Design review of a minibinder for a DUF4129 domain-containing protein

This site on a DUF4129 domain-containing protein from a Chloroflexota bacterium mixes exposed tryptophan and tyrosine rings with acidic side chains and arginines. A binder has to cover the rings while meeting charges of both signs on a largely helical surface.

Target sequence: MAASPIGSFPSQVGAAQLVWLIRAAAEGEISPQDFVKSFRDVHEVNEAAGRIRYDSREQARLVWDVLWELEYYSPDPSKEENPEDWNSLETVMKTVKRSAAKLAELQK

Starting binder, 89 residues: MKMSRKELPREIMELLEEAARNRDAAALERAADLFQELIRRSPEDVAARRLMYYLDIVMEDVDPEERRRLFRRAVEDGSPEVRELFDRL

Co-folded model of the target and the binder:
């Protein structure tokens, strides 16, 4: 039976957890603020468990696009010493939505 | 024009993918140069550590010692954590 998009958060440590968070945030199932915290935490757990294994280089790139936006995320870039080095939450979420769409296409 | 700090990781990923896809030695050398620049700008930046994991993913068909030889000069300017991770991978 083909289910609609993934229902519950995957319990097993792996790239599927990161993909789930990207989709969930893009669809509004979790808030942008909750996404930022959860994605960072889950990625750290995945990295600590060893080499993260993606289904393809394409999947890996789409997840890493989000990771890089978050790496340079600031709640207020205008208050940073060098504002040009930082991403607003709006910019992060644009990338999240773009990656989510492409990840969905990739899984077809 | 000088590439911004946040743009460097993306360009490095593009070059690594191009190098892997096309077996392009020039793209790989360019990626190593930009990686060194990233590290020099921010030796303590988590981005360098994470790019090493990405490099490991994209270049998995390349002998780990060869990867280490290609990027060793770039990471010498990095933090102890970055250098330690590099030696493990």
């Amino acid at each position: 039976m083909a289910a609609s998009p993934i229902g519950s958060f995957p319990s097993q440590v792996g790239a599927a957890q990161l993909v789930w968070l990207i989709r969930a945030a893009a669809e509004g199932e979790i808030s942008p603020q909750d996404f930022v915290k959860s994605f960072r935490d889950v990625h750290e757990v995945n990295e600590a468990a060893g080499r993260i294994r993606y289904d393809s280089r394409e999947q890996a790139r789409l997840v890493w696009d989000v990771l890089w936006e978050l790496e340079y995320y600031s709640p207020d870039p205008s208050k940073e010493e060098n504002p040009e080095d930082w991403n607003s939450l709006e910019t992060v979420m644009k990338t999240v939505k773009r990656s989510a769409a492409k990840l969905a296409e990739l899984q077809k | 024009m000088k590439m911004s700090r946040k743009e460097l990781p993306r360009e490095i990923m593009e070059l690594l993918e191009e190098a892997a896809r096309n077996r392009d030695a020039a793209a790989l050398e360019r990626a190593a140069d930009l990686f060194q620049e990233l590290i020099r700008r921010s030796p303590e930046d988590v981005a360098a550590r994470r790019l090493m994991y990405y490099l490991d993913i994209v270049m998995e068909d390349v002998d780990p010692e060869e990867r280490r030889r290609l990027f060793r000069r770039a990471v010498e300017d990095g933090s102890p954590e970055v250098r330690e991770l590099f030696d493990r991978l």

Every structure and binding verdict here comes from computation, and none from experiment. Replaced residues always belong to the binder, which meets the target mainly through its first and third helices. Each variant is built on the best design so far, initially the starting binder, and compared with it.

1. Leucine goes in place of Asp45, a loop residue that hydrogen-bonds to target Tyr72 near target Glu71, and glutamine in place of Tyr54, which rests on target Trp64 from helix 3. The pair pushes predicted binding downward. No reliable complex emerges, and the cost cannot be assigned to either replacement.

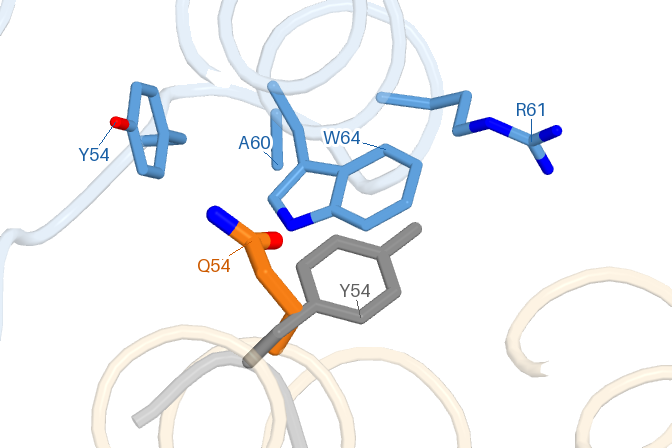
Glutamine in place of binder Tyr54 near target Arg61 and Trp64, with the old side chain gray, the new one orange and target residues blue. These views use one predicted model apiece and draw its polar contacts as dashes; some don't hold up in repeat predictions, and the text doesn't count them.

2. On helix 1, isoleucine goes in place of Lys6 and arginine in place of Glu14. Lys6 lies against target Tyr72 and Asp85 and hydrogen-bonds to the target's Asn87 and Trp86 backbone, while Glu14 pairs with target Arg61. The binder ends up binding worse in the prediction. Its placement is uncertain, but isoleucine cannot make those side-chain hydrogen bonds, and arginine would probably repel Arg61.

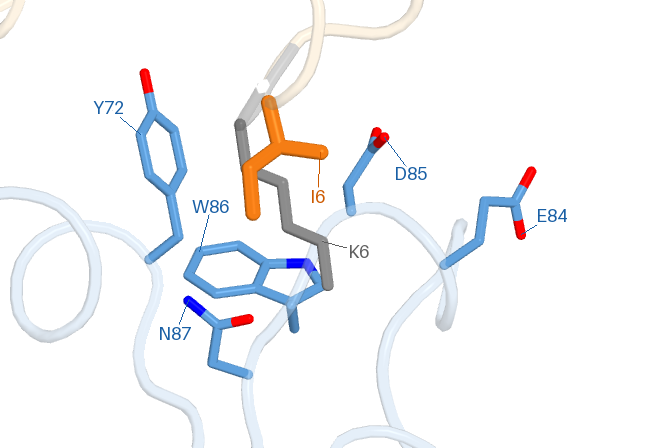
Isoleucine in place of Lys6, with target Tyr72, Asp85, Trp86 and Asn87.

3. This variant has tyrosine in place of Lys6, beside the target's Trp86 loop, and histidine in place of Arg10, which forms a salt bridge with target Glu69. With both, computed affinity falls sharply. There is no dependable structure, though removing two positive charges from an acidic region is a plausible cause.

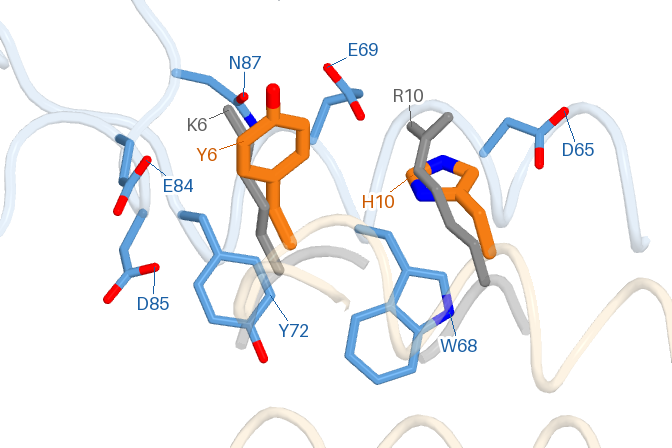
Tyrosine in place of Lys6 and histidine in place of Arg10, with target Glu69, Tyr72 and Asp85.

4. Lysine goes in place of both Pro9, which sits against target Trp68 and Tyr72, and Ala20, which grazes target Arg57. Together they push modelled binding far downward. The complex is poorly defined. Either a long charged chain crowding the rings or a positive charge near Arg57 could be responsible.

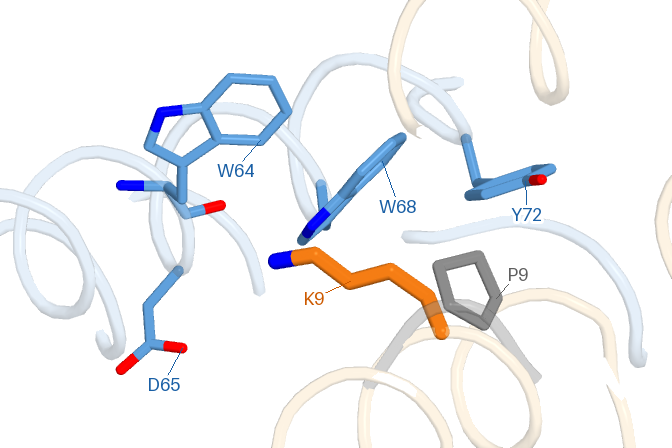
Lysine in place of Pro9, overlaid on the earlier design's pose, with target Trp68 and Tyr72.

5. Arginine goes in place of Lys6, the hydrogen-bond donor to target Trp86 and Asn87. The binder is predicted to end up binding worse. Arginine keeps the contacts with target Tyr72, Asp85 and Asn87, but bonds to the backbone of Glu84 instead of Trp86. Charge alone seems insufficient here, and lysine's compact tip probably fits the loop better.

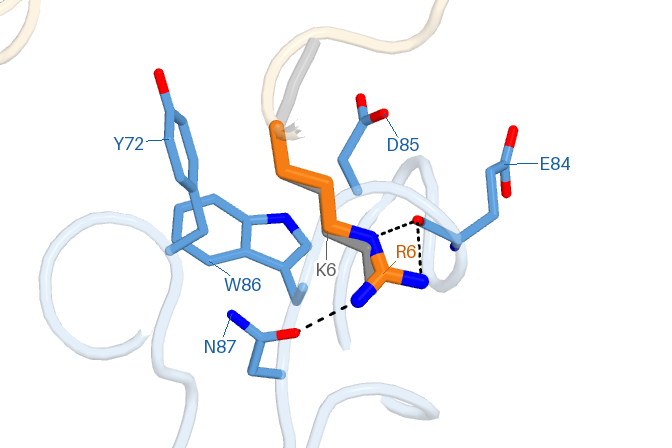
Arginine in place of Lys6, with target Glu84, Asp85, Trp86 and Asn87.

6. On helix 3, asparagine goes in place of both Tyr53, which touches target Glu47 and Trp64, and Ile57, which touches target Tyr54. With these replacements, expected affinity falls. Both asparagines keep those neighbours and add hydrogen bonds, Asn53 to target Glu47 and Asn57 to the target's Ile52 backbone. The new bonds apparently do not repay the loss of nonpolar surface.

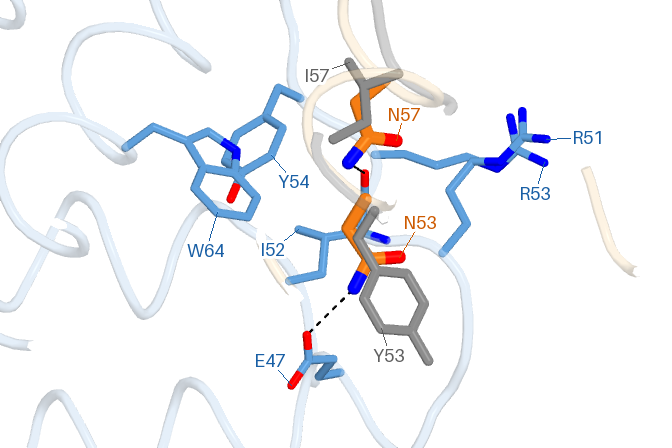
Asparagine in place of Tyr53 and Ile57, with target Glu47, Ile52, Tyr54 and Trp64.

7. Serine goes in place of Pro9, against target Trp68 and Tyr72. This pushes predicted binding downward. No trustworthy arrangement shows why, but a hydroxyl beside those rings may lose its water without finding a partner.

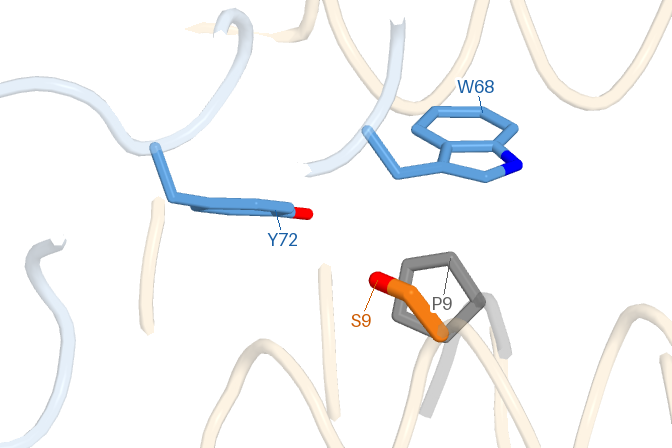
Serine in place of Pro9, overlaid on the earlier design's pose, with target Trp68 and Tyr72.

8. As for histidine in place of binder Tyr54, which leans on target Trp64, the modelled binder ends up binding worse. Histidine still reaches Trp64, but binder Met13 loses contact with target Trp68, and binder Arg50 with Trp64. The larger tyrosine ring may support the packing around both tryptophans.

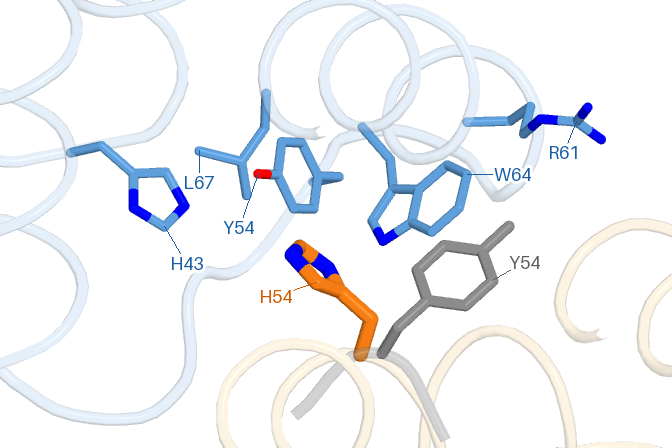
Histidine in place of binder Tyr54, with target Arg61, Trp64 and Leu67.

9. Aspartate goes in place of Glu17 and glutamate in place of Asp56, the salt-bridge partners of target Arg61 and Arg51 respectively. With this exchange, predicted affinity rises, and both replacements are carried forward. Both bridges persist, while Asp17 gives up packing against Arg61 and binder Arg50 loses its bridge to target Glu44. The new lengths may suit the spacing, but the contacts do not explain the gain.

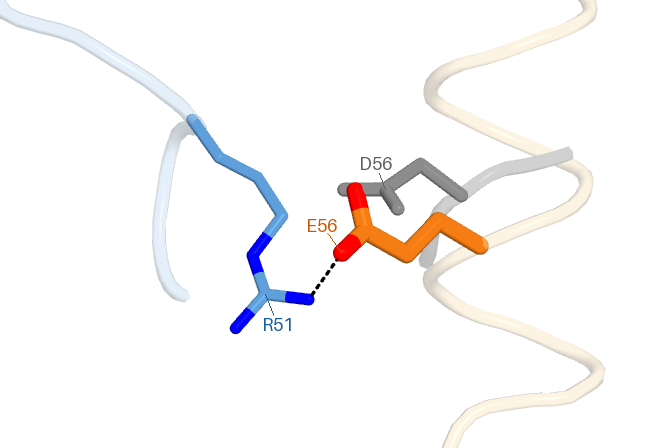
Glutamate in place of Asp56, with target Arg51.

10. Lysine goes in place of Arg10, the partner of target Glu69, and arginine in place of binder Tyr54, which now touches target Arg61 as well as Trp64. The combination pushes computed binding steeply downward. No clear binding mode remains. Arginine beside Arg61 may be repelled, although the lysine could contribute too.

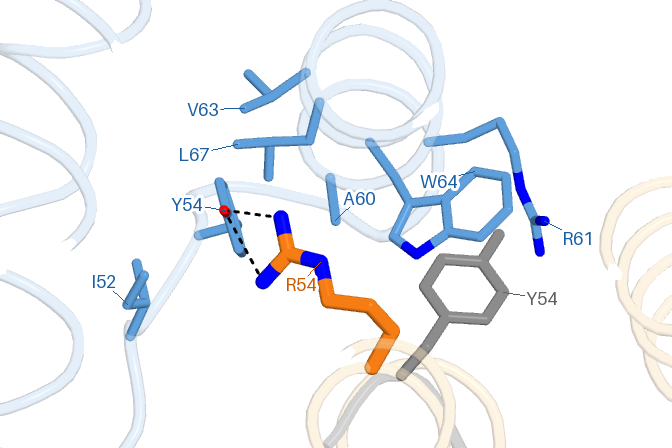
Arginine in place of binder Tyr54, with target Tyr54, Arg61 and Trp64.

11. Phenylalanine goes in place of both Arg50 and Tyr53. Each touches target Trp64, and Arg50 also meets target Trp68 and pairs with Glu71. The binder ends up with far worse predicted binding and no settled position. Losing the salt bridge is a likely cause, though the missing tyrosine hydroxyl is not tested separately.

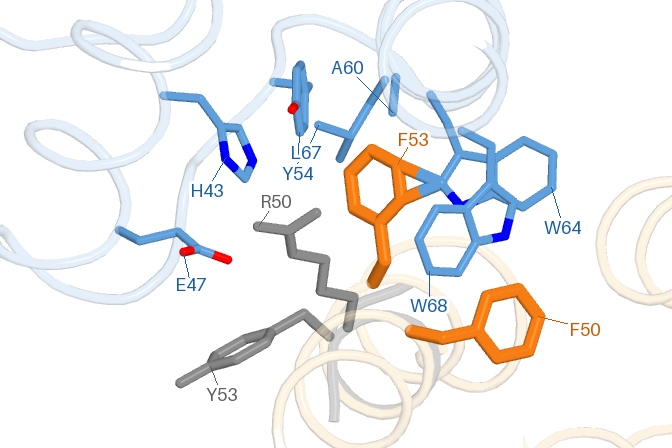
Phenylalanine in place of Arg50 and Tyr53, with target Glu47, Trp64 and Trp68.

12. This variant puts lysine in place of Arg5, which lies on target Tyr72 and Asp85, and glutamine in place of Arg50, the partner of target Glu71. With the two, modelled affinity falls a long way. The geometry is unresolved, but neutral glutamine cannot form a salt bridge, which may account for part of the loss.

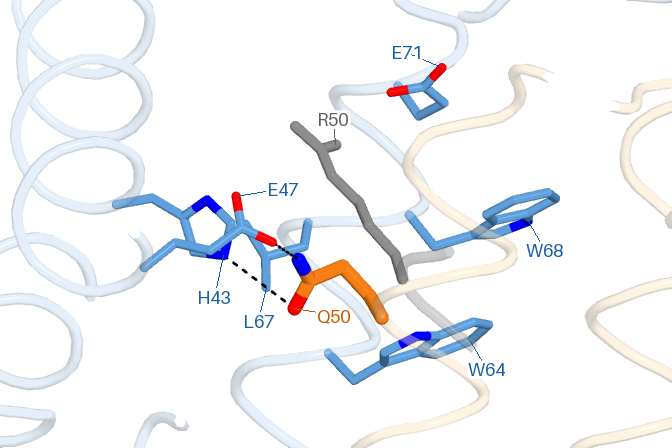
Glutamine in place of Arg50, with target Glu47, Trp64, Trp68 and Glu71.

13. Tyrosine in place of Lys6, beside target Asp85, Trp86 and Asn87, now comes alone. It pushes expected binding far downward, leaving no convincing complex. This replacement therefore needs no change at Arg10 to do harm, probably because a bulky neutral ring cannot reproduce lysine's charge and hydrogen bonds.

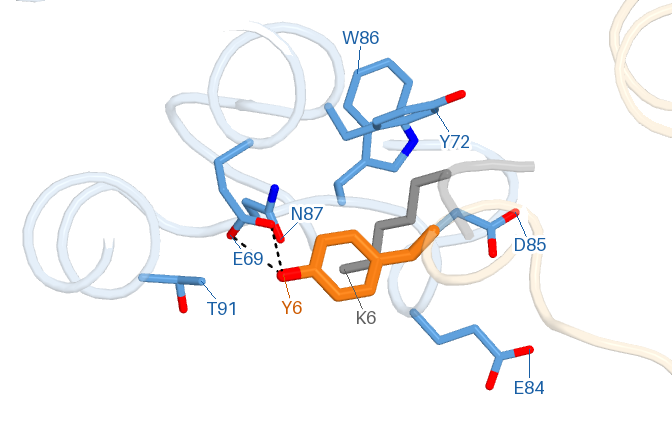
Tyrosine in place of Lys6, with target Tyr72, Asp85, Trp86 and Asn87.

14. Valine goes in place of Lys6, at the target's Trp86 loop, and glutamine in place of Arg50, at target Glu71 and the neighbouring tryptophans. The binder ends up binding far worse by computation. Valine nestles against the loop without hydrogen bonds, glutamine only brushes target Trp64 and Glu71, and binder Ala47 loses target Trp68. Simple contact appears to be a poor substitute for the lost polar interactions.

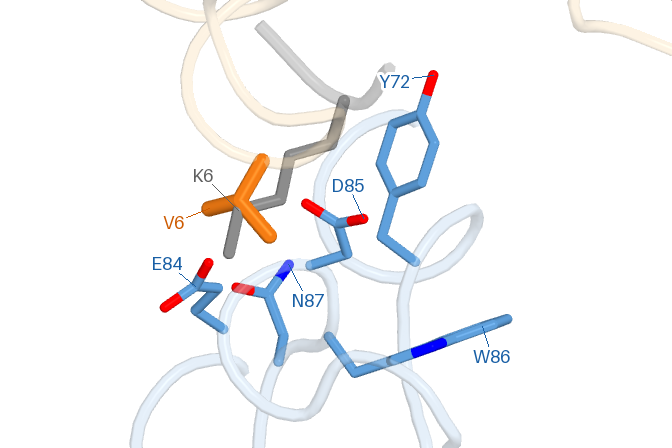
Valine in place of Lys6, with target Tyr72, Asp85, Trp86 and Asn87.

15. Glycine goes in place of Ala47, which rests on target Trp68, and glutamine in place of Arg50, which bridges to target Glu71. With this pair, predicted affinity falls sharply. Glycine hardly reaches the rings, and binder Tyr53 loses target Trp64. Gln50 makes a backbone hydrogen bond to Trp64 and touches Glu71 without a charge pair. The lost bridge, thinner packing and a more flexible helix may all contribute.

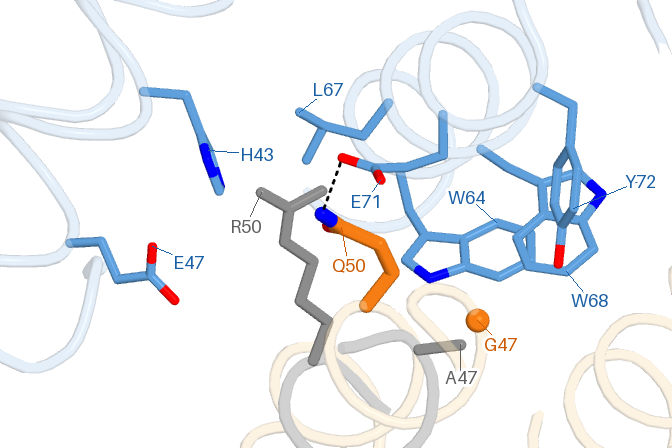
Glycine in place of Ala47 and glutamine in place of Arg50, with target Trp64, Trp68 and Glu71.

16. Glycine goes in place of Pro9, against target Trp68 and Tyr72. This pushes modelled binding upward, and the replacement is kept. Glycine itself only skims Trp68, but the backbone of binder Lys6 gains a hydrogen bond to that residue. Binder Ala47 also meets target Glu71, while Arg50 leaves Trp68. Having no side chain may let the tryptophan approach the backbone, an opening that serine and lysine would not offer.

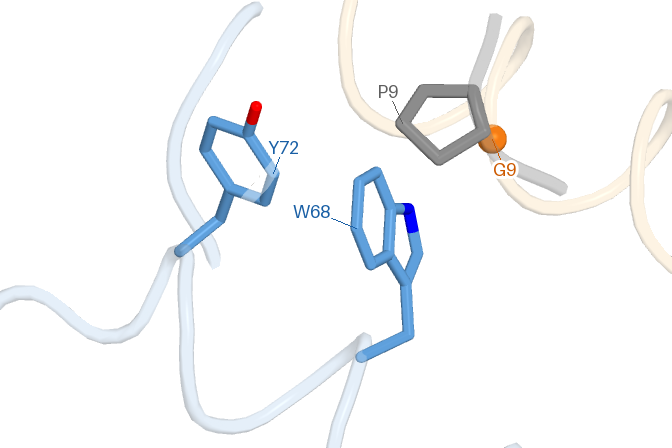
Glycine in place of Pro9, with target Trp68 and Tyr72.

17. Tyrosine goes in place of Arg50, now bridging target Glu47 and Glu71, and lysine in place of Glu60, now paired with target Arg53. The binder is expected to end up binding far worse. Tyrosine lies against target His43, Glu47, Trp64 and Leu67, while lysine finds no lasting partner. The added packing seemingly cannot offset the salt bridges lost at the two positions.

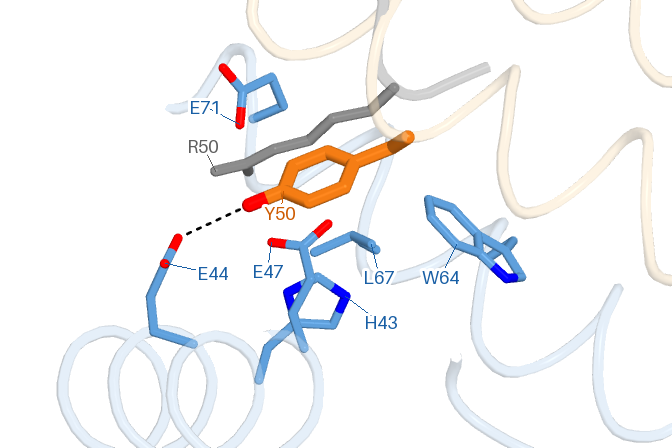
Tyrosine in place of Arg50, with target His43, Glu47, Trp64 and Leu67.

18. Aspartate goes in place of Glu14, which pairs with target Arg61, and lysine in place of Met59, which has no consistent target contact. With these, computed affinity rises, and both are kept. Asp14 retains the bridge, and binder Ala47, Arg50 and Ile57 gain packing against target Tyr72, Glu71 and Ala60 respectively. However, Lys59 sits near the like charge of target Arg51, and binder Glu60 loses its bridge. The shorter acid may seat the binder closer, but neither replacement can be credited alone.

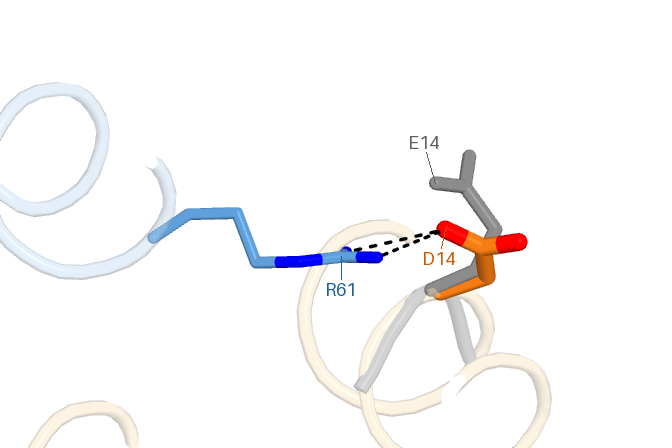
Aspartate in place of Glu14, with target Arg61.

The best design overall is variant 18, which carries Gly9, Asp14, Asp17, Glu56 and Lys59. It is predicted to bind far better than the starting binder, with a confidently modelled interface.

Final sequence: MKMSRKELGREIMDLLDEAARNRDAAALERAADLFQELIRRSPEDVAARRLMYYLEIVKEDVDPEERRRLFRRAVEDGSPEVRELFDRL

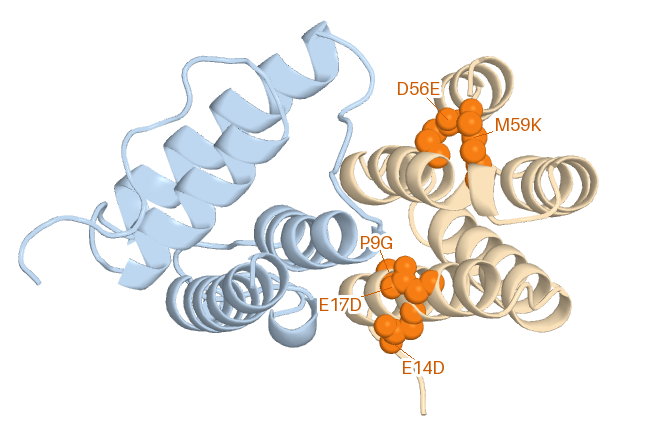
The final complex, with the target pale blue, the binder pale orange and side chains that differ from the start as orange spheres.

The predictions favor nonpolar cover for the target's rings, surrounded by matched charges. On helix 1, they favor lysine at position 6 for the target's Trp86 loop and glycine at position 9 beside target Trp68. Acids at positions 14 and 17 meet target Arg61, and arginines at 5 and 10 meet target Asp85 and Glu69. On helix 3, they favor arginine at position 50 among target Glu44, Glu47 and Glu71, although it is only ever replaced alongside another residue, and an acid at 56 facing target Arg51. Binder Met13, Ala47, Leu51, Tyr53, Tyr54 and Ile57 cover target Trp64 and Trp68. The predictions argue against replacing Lys6, even with arginine, removing the charge at position 50, putting a polar side chain at position 9, or trading the large packing residues of helix 3 for more polar ones.